# Replacements in a minibinder against a protein-disulfide isomerase-like protein

The target is a protein-disulfide isomerase-like protein from Alphaproteobacteria, possibly a single domain of it. The site consists of helical surfaces and an adjoining loop, mixing nonpolar, polar and charged side chains. All structures and binding outcomes here come from computational prediction, not measurement.

Target sequence: MKIDYRWAVAALALAVAGCGKQDATDTGAASNAASPATPAPDGKDWTETVVATPEGGFRMGNPDAPVKLVEYASLTCPHCADFSINGAPKLRDEYVRTGKVSWEFRTFVLNPVDVAVSLLASCQGEGPFFKLVEQTYAEQKNWGAQVSKIPNAEITRIQGLPENQQFGALATAAGMDQFYRARGLSKDKADQCLSDKANLDRLIAIRDRGANQDKITGTPSFLINGKLAEGAFDWNSLSAQLKTAVGS

Starting 68-residue minibinder: MSKMTQYKLLEIMASQLEPEDRKEVNPILEQLKKAVDDGDDEEFKKKKKEFLTKFQIIRERRQRRARR

Predicted complex (target, then binder):
Amino acid sequence: MKIDYRWAVAALALAVAGCGKQDATDTGAASNAASPATPAPDGKDWTETVVATPEGGFRMGNPDAPVKLVEYASLTCPHCADFSINGAPKLRDEYVRTGKVSWEFRTFVLNPVDVAVSLLASCQGEGPFFKLVEQTYAEQKNWGAQVSKIPNAEITRIQGLPENQQFGALATAAGMDQFYRARGLSKDKADQCLSDKANLDRLIAIRDRGANQDKITGTPSFLINGKLAEGAFDWNSLSAQLKTAVGS
Amino acid sequence: MSKMTQYKLLEIMASQLEPEDRKEVNPILEQLKKAVDDGDDEEFKKKKKEFLTKFQIIRERRQRRARR
Repeated sequence: MKIDYRWAVAALALAVAGCGKQDATDTGAASNAASPATPAPDGKDWTETVVATPEGGFRMGNPDAPVKLVEYASLTCPHCADFSINGAPKLRDEYVRTGKVSWEFRTFVLNPVDVAVSLLASCQGEGPFFKLVEQTYAEQKNWGAQVSKIPNAEITRIQGLPENQQFGALATAAGMDQFYRARGLSKDKADQCLSDKANLDRLIAIRDRGANQDKITGTPSFLINGKLAEGAFDWNSLSAQLKTAVGS
Repeated sequence: MSKMTQYKLLEIMASQLEPEDRKEVNPILEQLKKAVDDGDDEEFKKKKKEFLTKFQIIRERRQRRARR
């Protein structure tokens, strides 16, 4: 029993195919908890992986990233455009591509033009979303100038339309219907997205979450692993906190 | 579109205003919220027009200052 017990235990452990390590069989739980971020499949990089989130945003990157970055941003905010132009390429290339950080964009609408543009920017789904947002920010000064030139009489006329037609009329007055049409959005699909109650409700829900739950008081704002990144409002201030979060 | 949804869109519009300009519309927003809570559709319609008129005045005032 004593010596035979040692041999019998060892043989039984080998026969059970990895169950015999009484404490080692619990390596599955430790292995699962210690698993590193998953490399991007099949030669893709993580910047090409985009999914819609339950919160109504879009997330680029590794779904198992140890650092989950959320950006609340307005498409009409100049500071958000500055981050998109000067910061977002570095975020994408230095952090998201590595699989250590995932980046969720949550639209934080500030005005009715922001709603119209946001409905159009998401209208072609998750695949083109980040590229379209990048292009929207890159041209913000140009289409923003168009918005500022809309006559007050036209604003008054639009406000008198049925509410499900107001965002479409506003998009046309701003030239934003043509902007996204040039970028692959059909007129019929744009009209559907601009008048769809569920799409509008999604944007309002994102705004309510940001303001009331995540305590967003300005744009851009960032959450790192669910907590407001105090003092992060541009690339320099965000990247300092990202370096700490990833432990580099 | 529900009156609550319309109220939230007006509140979003106001949130972009400078604090001093926002003070001019905040009382109207409070009256709009009360009208929604009370189910007073006629008061809501009246105050929505008042809000939009005040907002337009603020926008025009800011545009004149920017042109100088």

Initially, binder helix 1 lies against target residues 109–112, Glu163, Phe167, Leu200, Ile204, Arg207 and Asp208, while helix 3 meets target Asn152, Gln159 and Glu163. Every replacement is in the binder. Each mutant is made from, and compared with, the best design so far, called the reference.

## 1. Glu60Trp

With Glu60Trp, predicted binding holds about steady. In helix 3, Glu60 hydrogen-bonds to target Asn152, whereas tryptophan only grazes it, suggesting that the bond contributes little. The reference is unchanged.

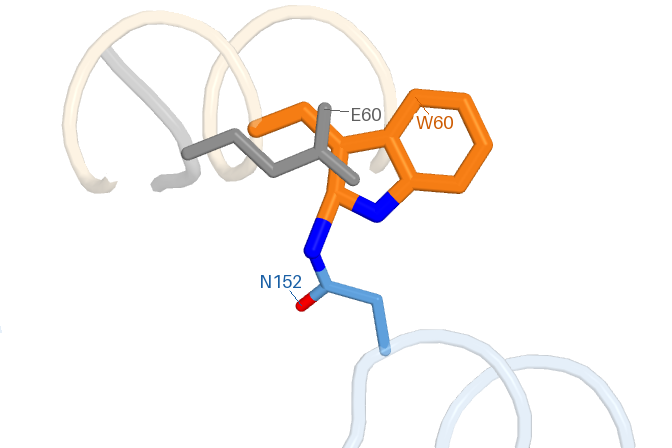
Glu60Trp beside target Asn152, with the old side chain gray, the new one orange and target residues blue. Here and below, any dashes link polar atoms that lie close in one sampled model; the text follows the consensus of the predictions, so the two can differ.

## 2. Leu9Phe

The Leu9Phe mutant is predicted to bind less tightly than the reference. Leu9, in helix 1, nestles against target Phe167, Leu200 and Ile204; the mutant cannot be placed reliably. A rigid aromatic ring may fit this nonpolar patch poorly. Leucine stays.

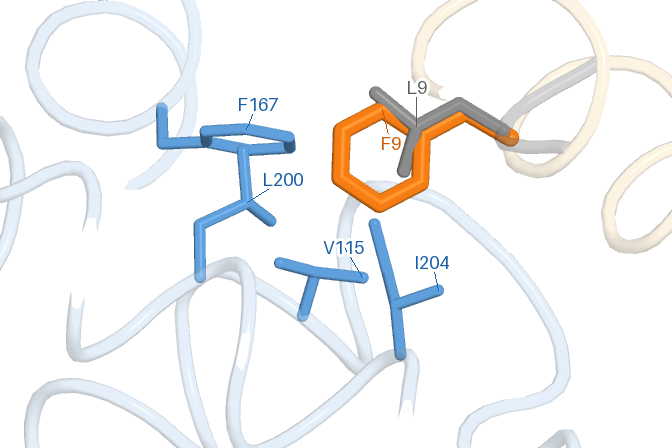
Leu9Phe laid onto the earlier pose, with target Phe167, Leu200 and Ile204.

## 3. Leu17Met

The computed verdict on Leu17Met is beneficial. Leu17, in the loop after helix 1, has no persistent target contact, and methionine only brushes target Ile3 and Tyr5. The pose shifts and binder Glu18 gains contact with target Ile3, so the benefit may be indirect. This mutant becomes the reference.

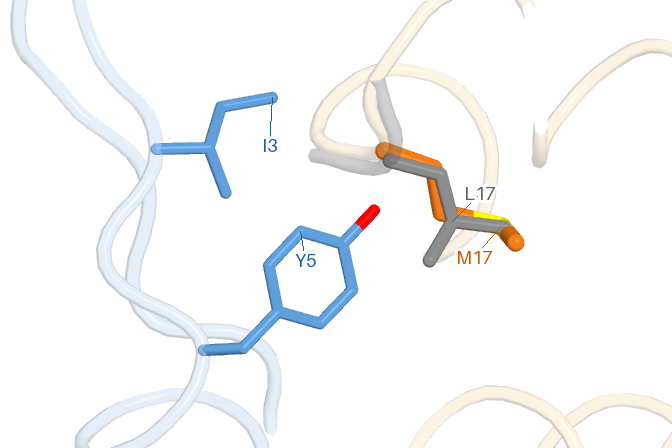
Leu17Met near target Ile3 and Tyr5, with the old binder laid onto the new pose.

## 4. Gln16Trp, Glu18Trp and Asp21Trp

Against the reference, Gln16Trp, Glu18Trp and Asp21Trp together greatly diminish predicted binding. In the binder's loop, Gln16 rests on target Leu110, while Glu18 touches target Ile3 and hydrogen-bonds through backbone to target Tyr5. Asp21, in helix 2, also bonds to that tyrosine. The mutant has no dependable pose. The bulky rings may crowd this region, but none can be blamed individually, and none is kept.

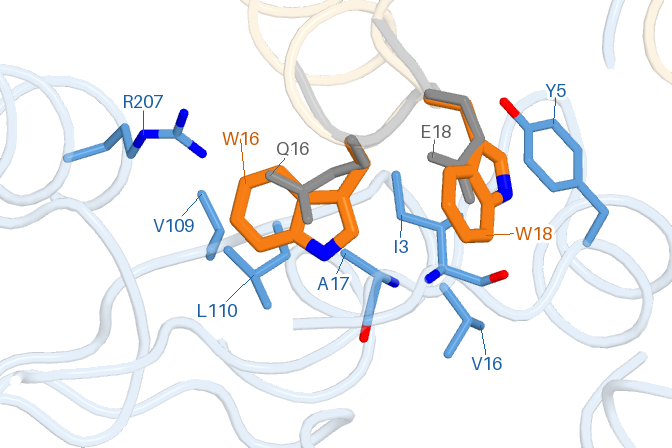
Gln16Trp and Glu18Trp laid onto the earlier pose, with target Ile3, Tyr5 and Leu110.

## 5. Ile12Val

Ile12Val seems to hurt modelled binding. Ile12, in helix 1, lies against target Val109, Leu110 and Arg207. Valine, a carbon shorter, no longer reaches Val109, and binder Glu18 loses target Ile3. The longer side chain probably fills the space better, and it stays.

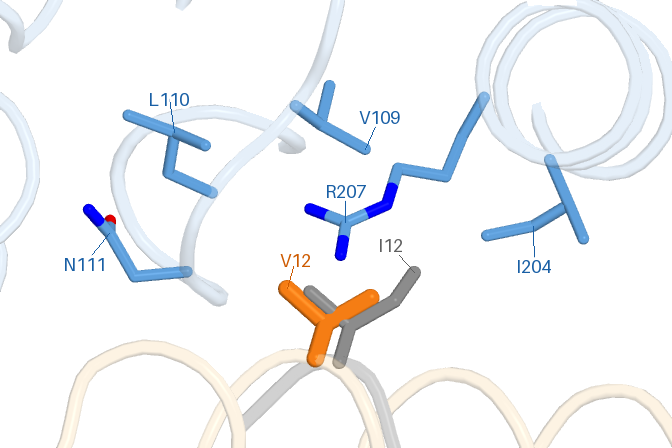
Ile12Val with target Val109, Leu110 and Arg207.

## 6. Ser15Thr, Gln16Glu and Arg62Met

With Ser15Thr, Gln16Glu and Arg62Met, predicted binding rises sharply. In helix 1, Thr15 retains serine's hydrogen bond to target Arg207 and adds packing against it and target Leu110, plausibly through the extra methyl group. Binder Glu16 keeps target Leu110 and gains a hydrogen bond to target Asn111. In helix 3, Met62 gives up arginine's contact with target Tyr5.

The pose shifts: binder Ile12, Gln56 and Arg59 gain target Asn111, Thr156 and Ile155, respectively. Binder Met1 and Thr5 lose target Leu200, and Ile12 loses target Leu110. Credit cannot be divided among the replacements, and all enter the reference.

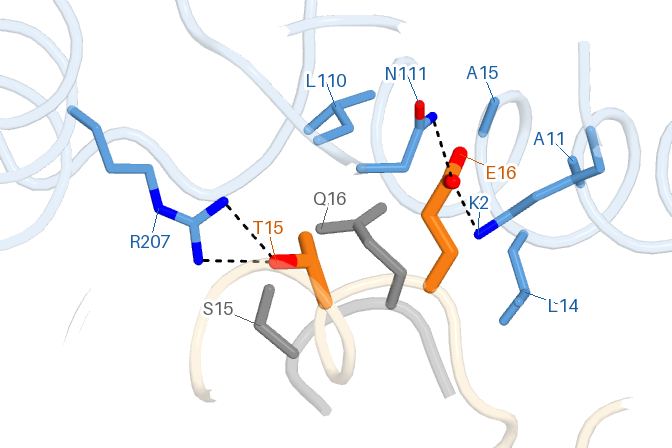
Ser15Thr and Gln16Glu with target Leu110, Asn111 and Arg207.

## 7. Leu10Lys, Phe55Tyr and Gln56Asn

The mutant combining Leu10Lys, Phe55Tyr and Gln56Asn is predicted to bind more tightly than the reference. In helix 1, Lys10 skims target Glu163, a complementary charge, where leucine had no lasting contact. In helix 3, Tyr55 adds a light touch on target Pro112 to phenylalanine's on Gln159, and the shorter Asn56 hydrogen-bonds to target Gln159 instead of Thr156. Binder Met1 regains target Leu200, and Leu52 settles against target Gln159. These small adjustments may add up, and the set is carried forward.

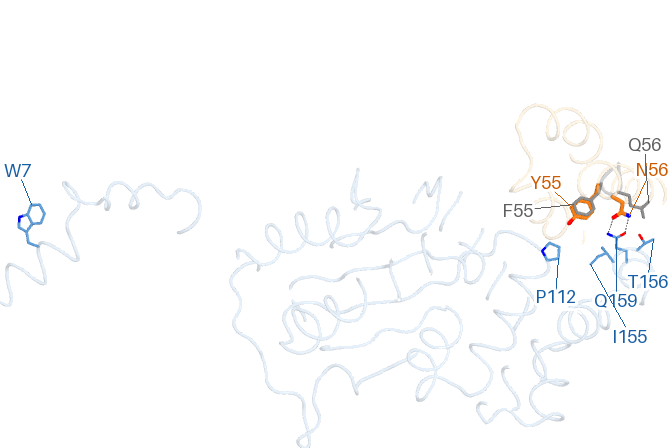
Gln56Asn and Phe55Tyr with target Pro112, Thr156 and Gln159.

## 8. Gln6Tyr

Gln6Tyr is computed to be strongly detrimental. Gln6, in helix 1, sits against target Glu163; with tyrosine, no reliable pose emerges. The ring may be too bulky for a space that accommodates a flexible amide. The reference stands.

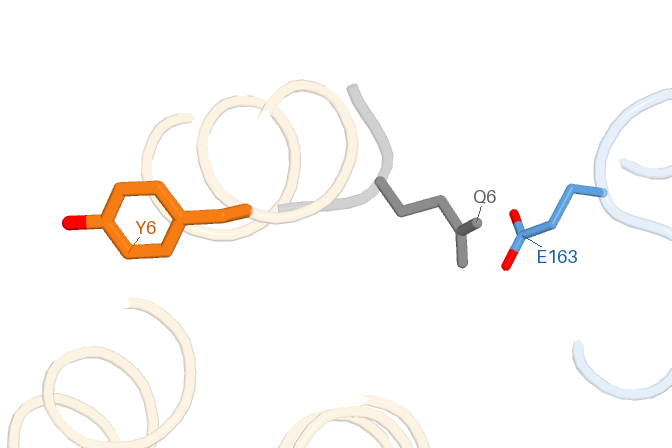
Gln6Tyr laid onto the earlier pose, beside target Glu163.

## 9. Leu9Asn, Lys10Gln and Tyr55Trp

Relative to the reference, Leu9Asn, Lys10Gln and Tyr55Trp weaken predicted binding severely. The binder adopts a different pose. Its polar Asn9 abandons target Phe167, Leu200 and Ile204, and its Gln10 brushes target His79 instead of Glu163. Binder Trp55 packs broadly, including on target Pro112, Val113, Val147 and Leu170. This apparently fails to offset the lost leucine contacts, although no replacement is isolated. The mutant is dropped.

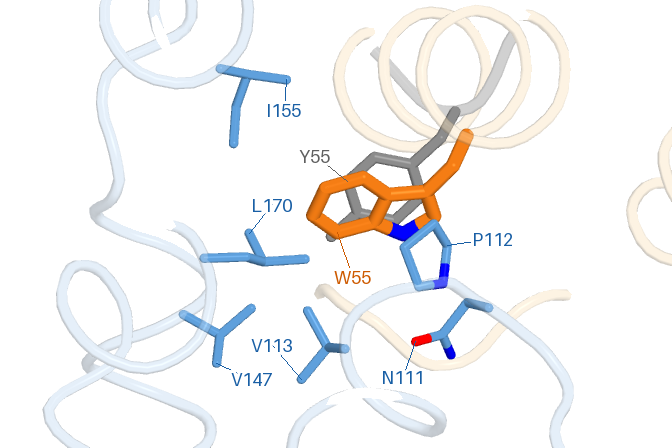
Tyr55Trp with target Pro112, Val113, Val147 and Leu170, the old binder laid onto the new pose.

## 10. Met13Trp

Met13Trp appears to hurt modelled binding badly. In helix 1, Met13 rests on target Pro112. Tryptophan keeps that contact, adds target Ile158, Gln159 and Phe167, and hydrogen-bonds to target Gln166. However, the pose shifts, binder Ile12 loses target Val109, and Thr15 loses its Leu110 packing and Arg207 hydrogen bond on the target. The ring may lever the helix away from more valuable contacts. Methionine stays.

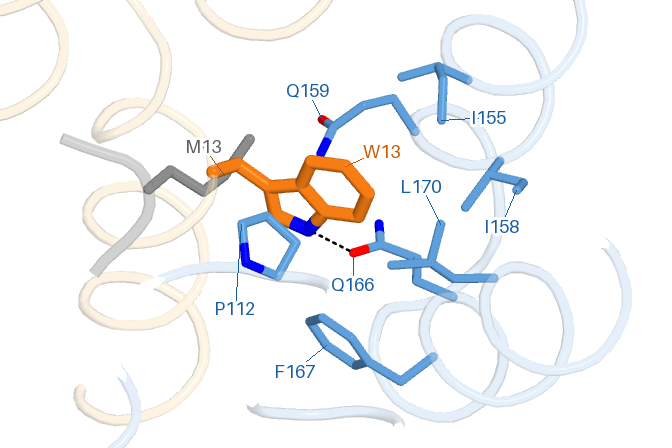
Met13Trp with target Pro112, Ile158, Gln159, Gln166 and Phe167.

## 11. Gln6Arg, Lys10Gly and Ile12Gln

With Gln6Arg, Lys10Gly and Ile12Gln, predicted binding drops steeply. In a different pose, binder Arg6 forms a salt bridge with target Glu163, which Gly10 no longer touches. Binder Gln12 keeps target Leu110 but loses Val109, Asn111 and Arg207. Lost nonpolar packing and glycine's tendency to destabilize helices could both contribute. The reference is retained.

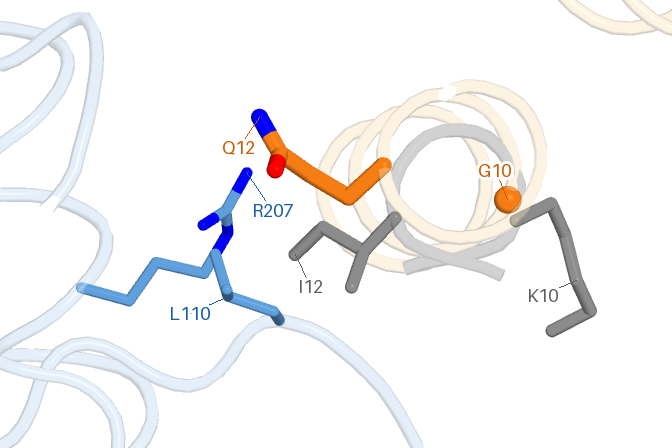
Ile12Gln and Lys10Gly with target Leu110 and Arg207, the old binder laid onto the new pose.

## 12. Lys8Ala, Leu9Phe and Met13Asp

The mutant with Lys8Ala, Leu9Phe and Met13Asp is expected to bind far less tightly than the reference. Its placement is uncertain. Alanine cannot reproduce binder Lys8's packing on target Ile204 and salt bridge with Asp208, and aspartate puts a charge where Met13 met target Pro112. Leu9Phe was already unfavorable alone in an earlier reference, but each replacement's share is unknown. None is kept.

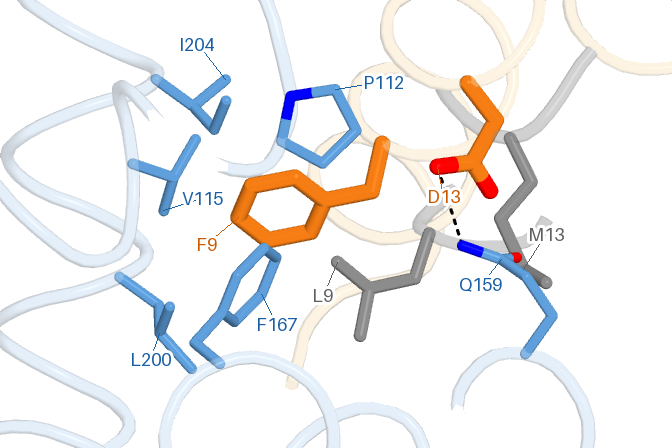
Leu9Phe and Met13Asp with target Pro112, Phe167, Leu200 and Ile204.

## 13. Glu60His

Glu60His is computed to be essentially inconsequential. Binder Glu60 now lies against target Asn152, which histidine only grazes. As with tryptophan, loosening this contact seems to cost little. The reference is unchanged.

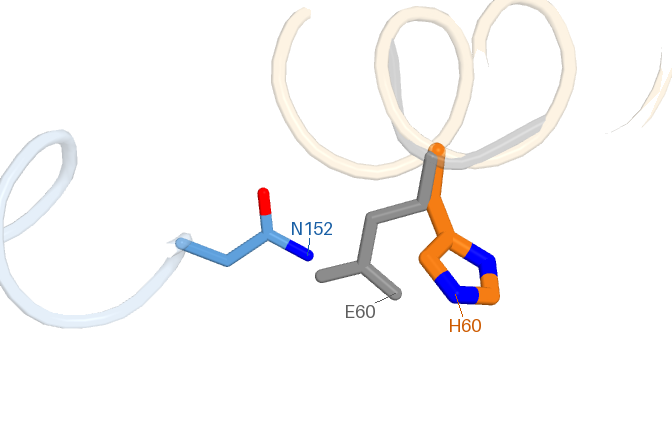
Glu60His beside target Asn152.

## 14. Glu16Tyr

Compared with the reference, Glu16Tyr diminishes predicted binding. Tyrosine in the binder's loop preserves packing on target Leu110 but loses the hydrogen bond to target Asn111, suggesting that the carboxylate is a useful acceptor here. Glutamate stays.

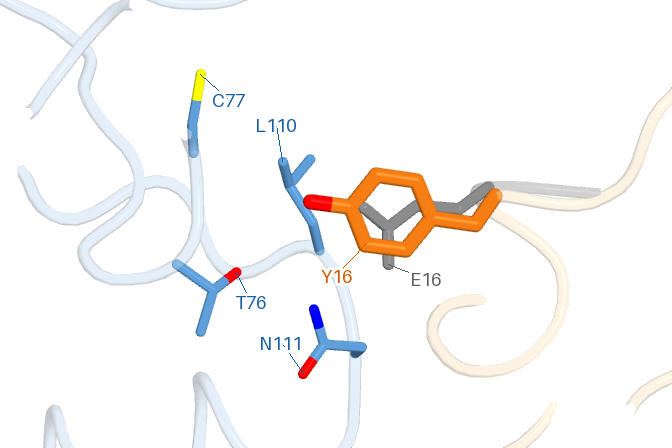
Glu16Tyr with target Leu110 and Asn111.

## 15. Met1Gln, Lys48Leu and Tyr55Phe

Together, Met1Gln, Lys48Leu and Tyr55Phe seem to hurt modelled binding. The pose is different, and binder Gln1 lacks methionine's contacts with target Glu163 and Leu200. In helix 3, Leu48 trades lysine's salt bridge with target Glu163 for packing on Glu163 and Phe167. Binder Phe55, unlike the lightly touching tyrosine, presses against target Asn111, Pro112, Val113 and Ile155. The added packing apparently does not repay the losses, whose individual effects are unresolved. The reference stands.

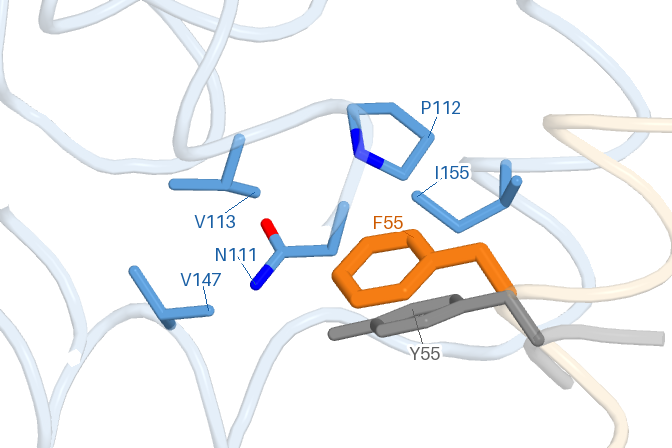
Tyr55Phe with target Asn111, Pro112, Val113 and Ile155, the old binder laid onto the new pose.

## Final design

Mutant 7 is the best overall, carrying Leu10Lys, Ser15Thr, Gln16Glu, Leu17Met, Phe55Tyr, Gln56Asn and Arg62Met. It is predicted to bind far better than the starting design, with a confidently modelled interface.

Final sequence: MSKMTQYKLKEIMATEMEPEDRKEVNPILEQLKKAVDDGDDEEFKKKKKEFLTKYNIIRERMQRRARR

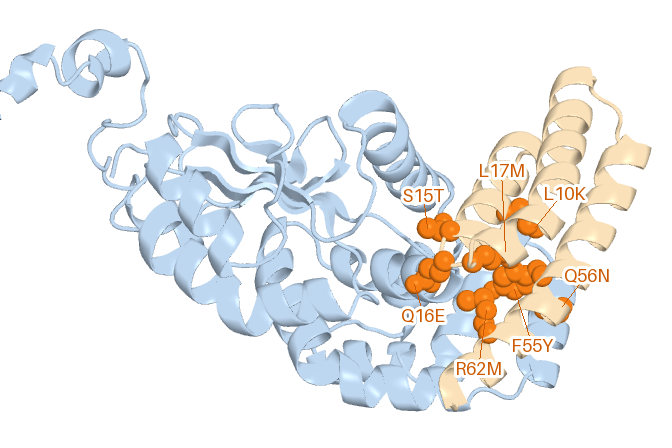
The final complex, with the target pale blue, the binder pale orange and side chains that differ from the start as orange spheres.

## What the target wants from a binder

The predictions favor moderately sized nonpolar side chains on binder helix 1: Leu9 against target Phe167, Leu200 and Ile204, Ile12 against target residues 109–111 and Arg207, and Met13 on target Pro112. Binder Gln6 suits target Glu163, and Glu16 supplies a hydrogen-bond acceptor for target Asn111.

The favored design also pairs binder Thr15 with target Arg207, Asn56 with target Gln159, and Lys8 and Lys48 with target Asp208 and Glu163, although these positions were varied only in combinations. Binder position 60 tolerates tryptophan or histidine.

The predictions disfavor aromatic rings at binder positions 6, 9, 13 and 16, and shortening Ile12. Combinations that make positions 9, 12 or 13 polar also fare poorly, as do bulky replacements that gain contacts while displacing those of helix 1.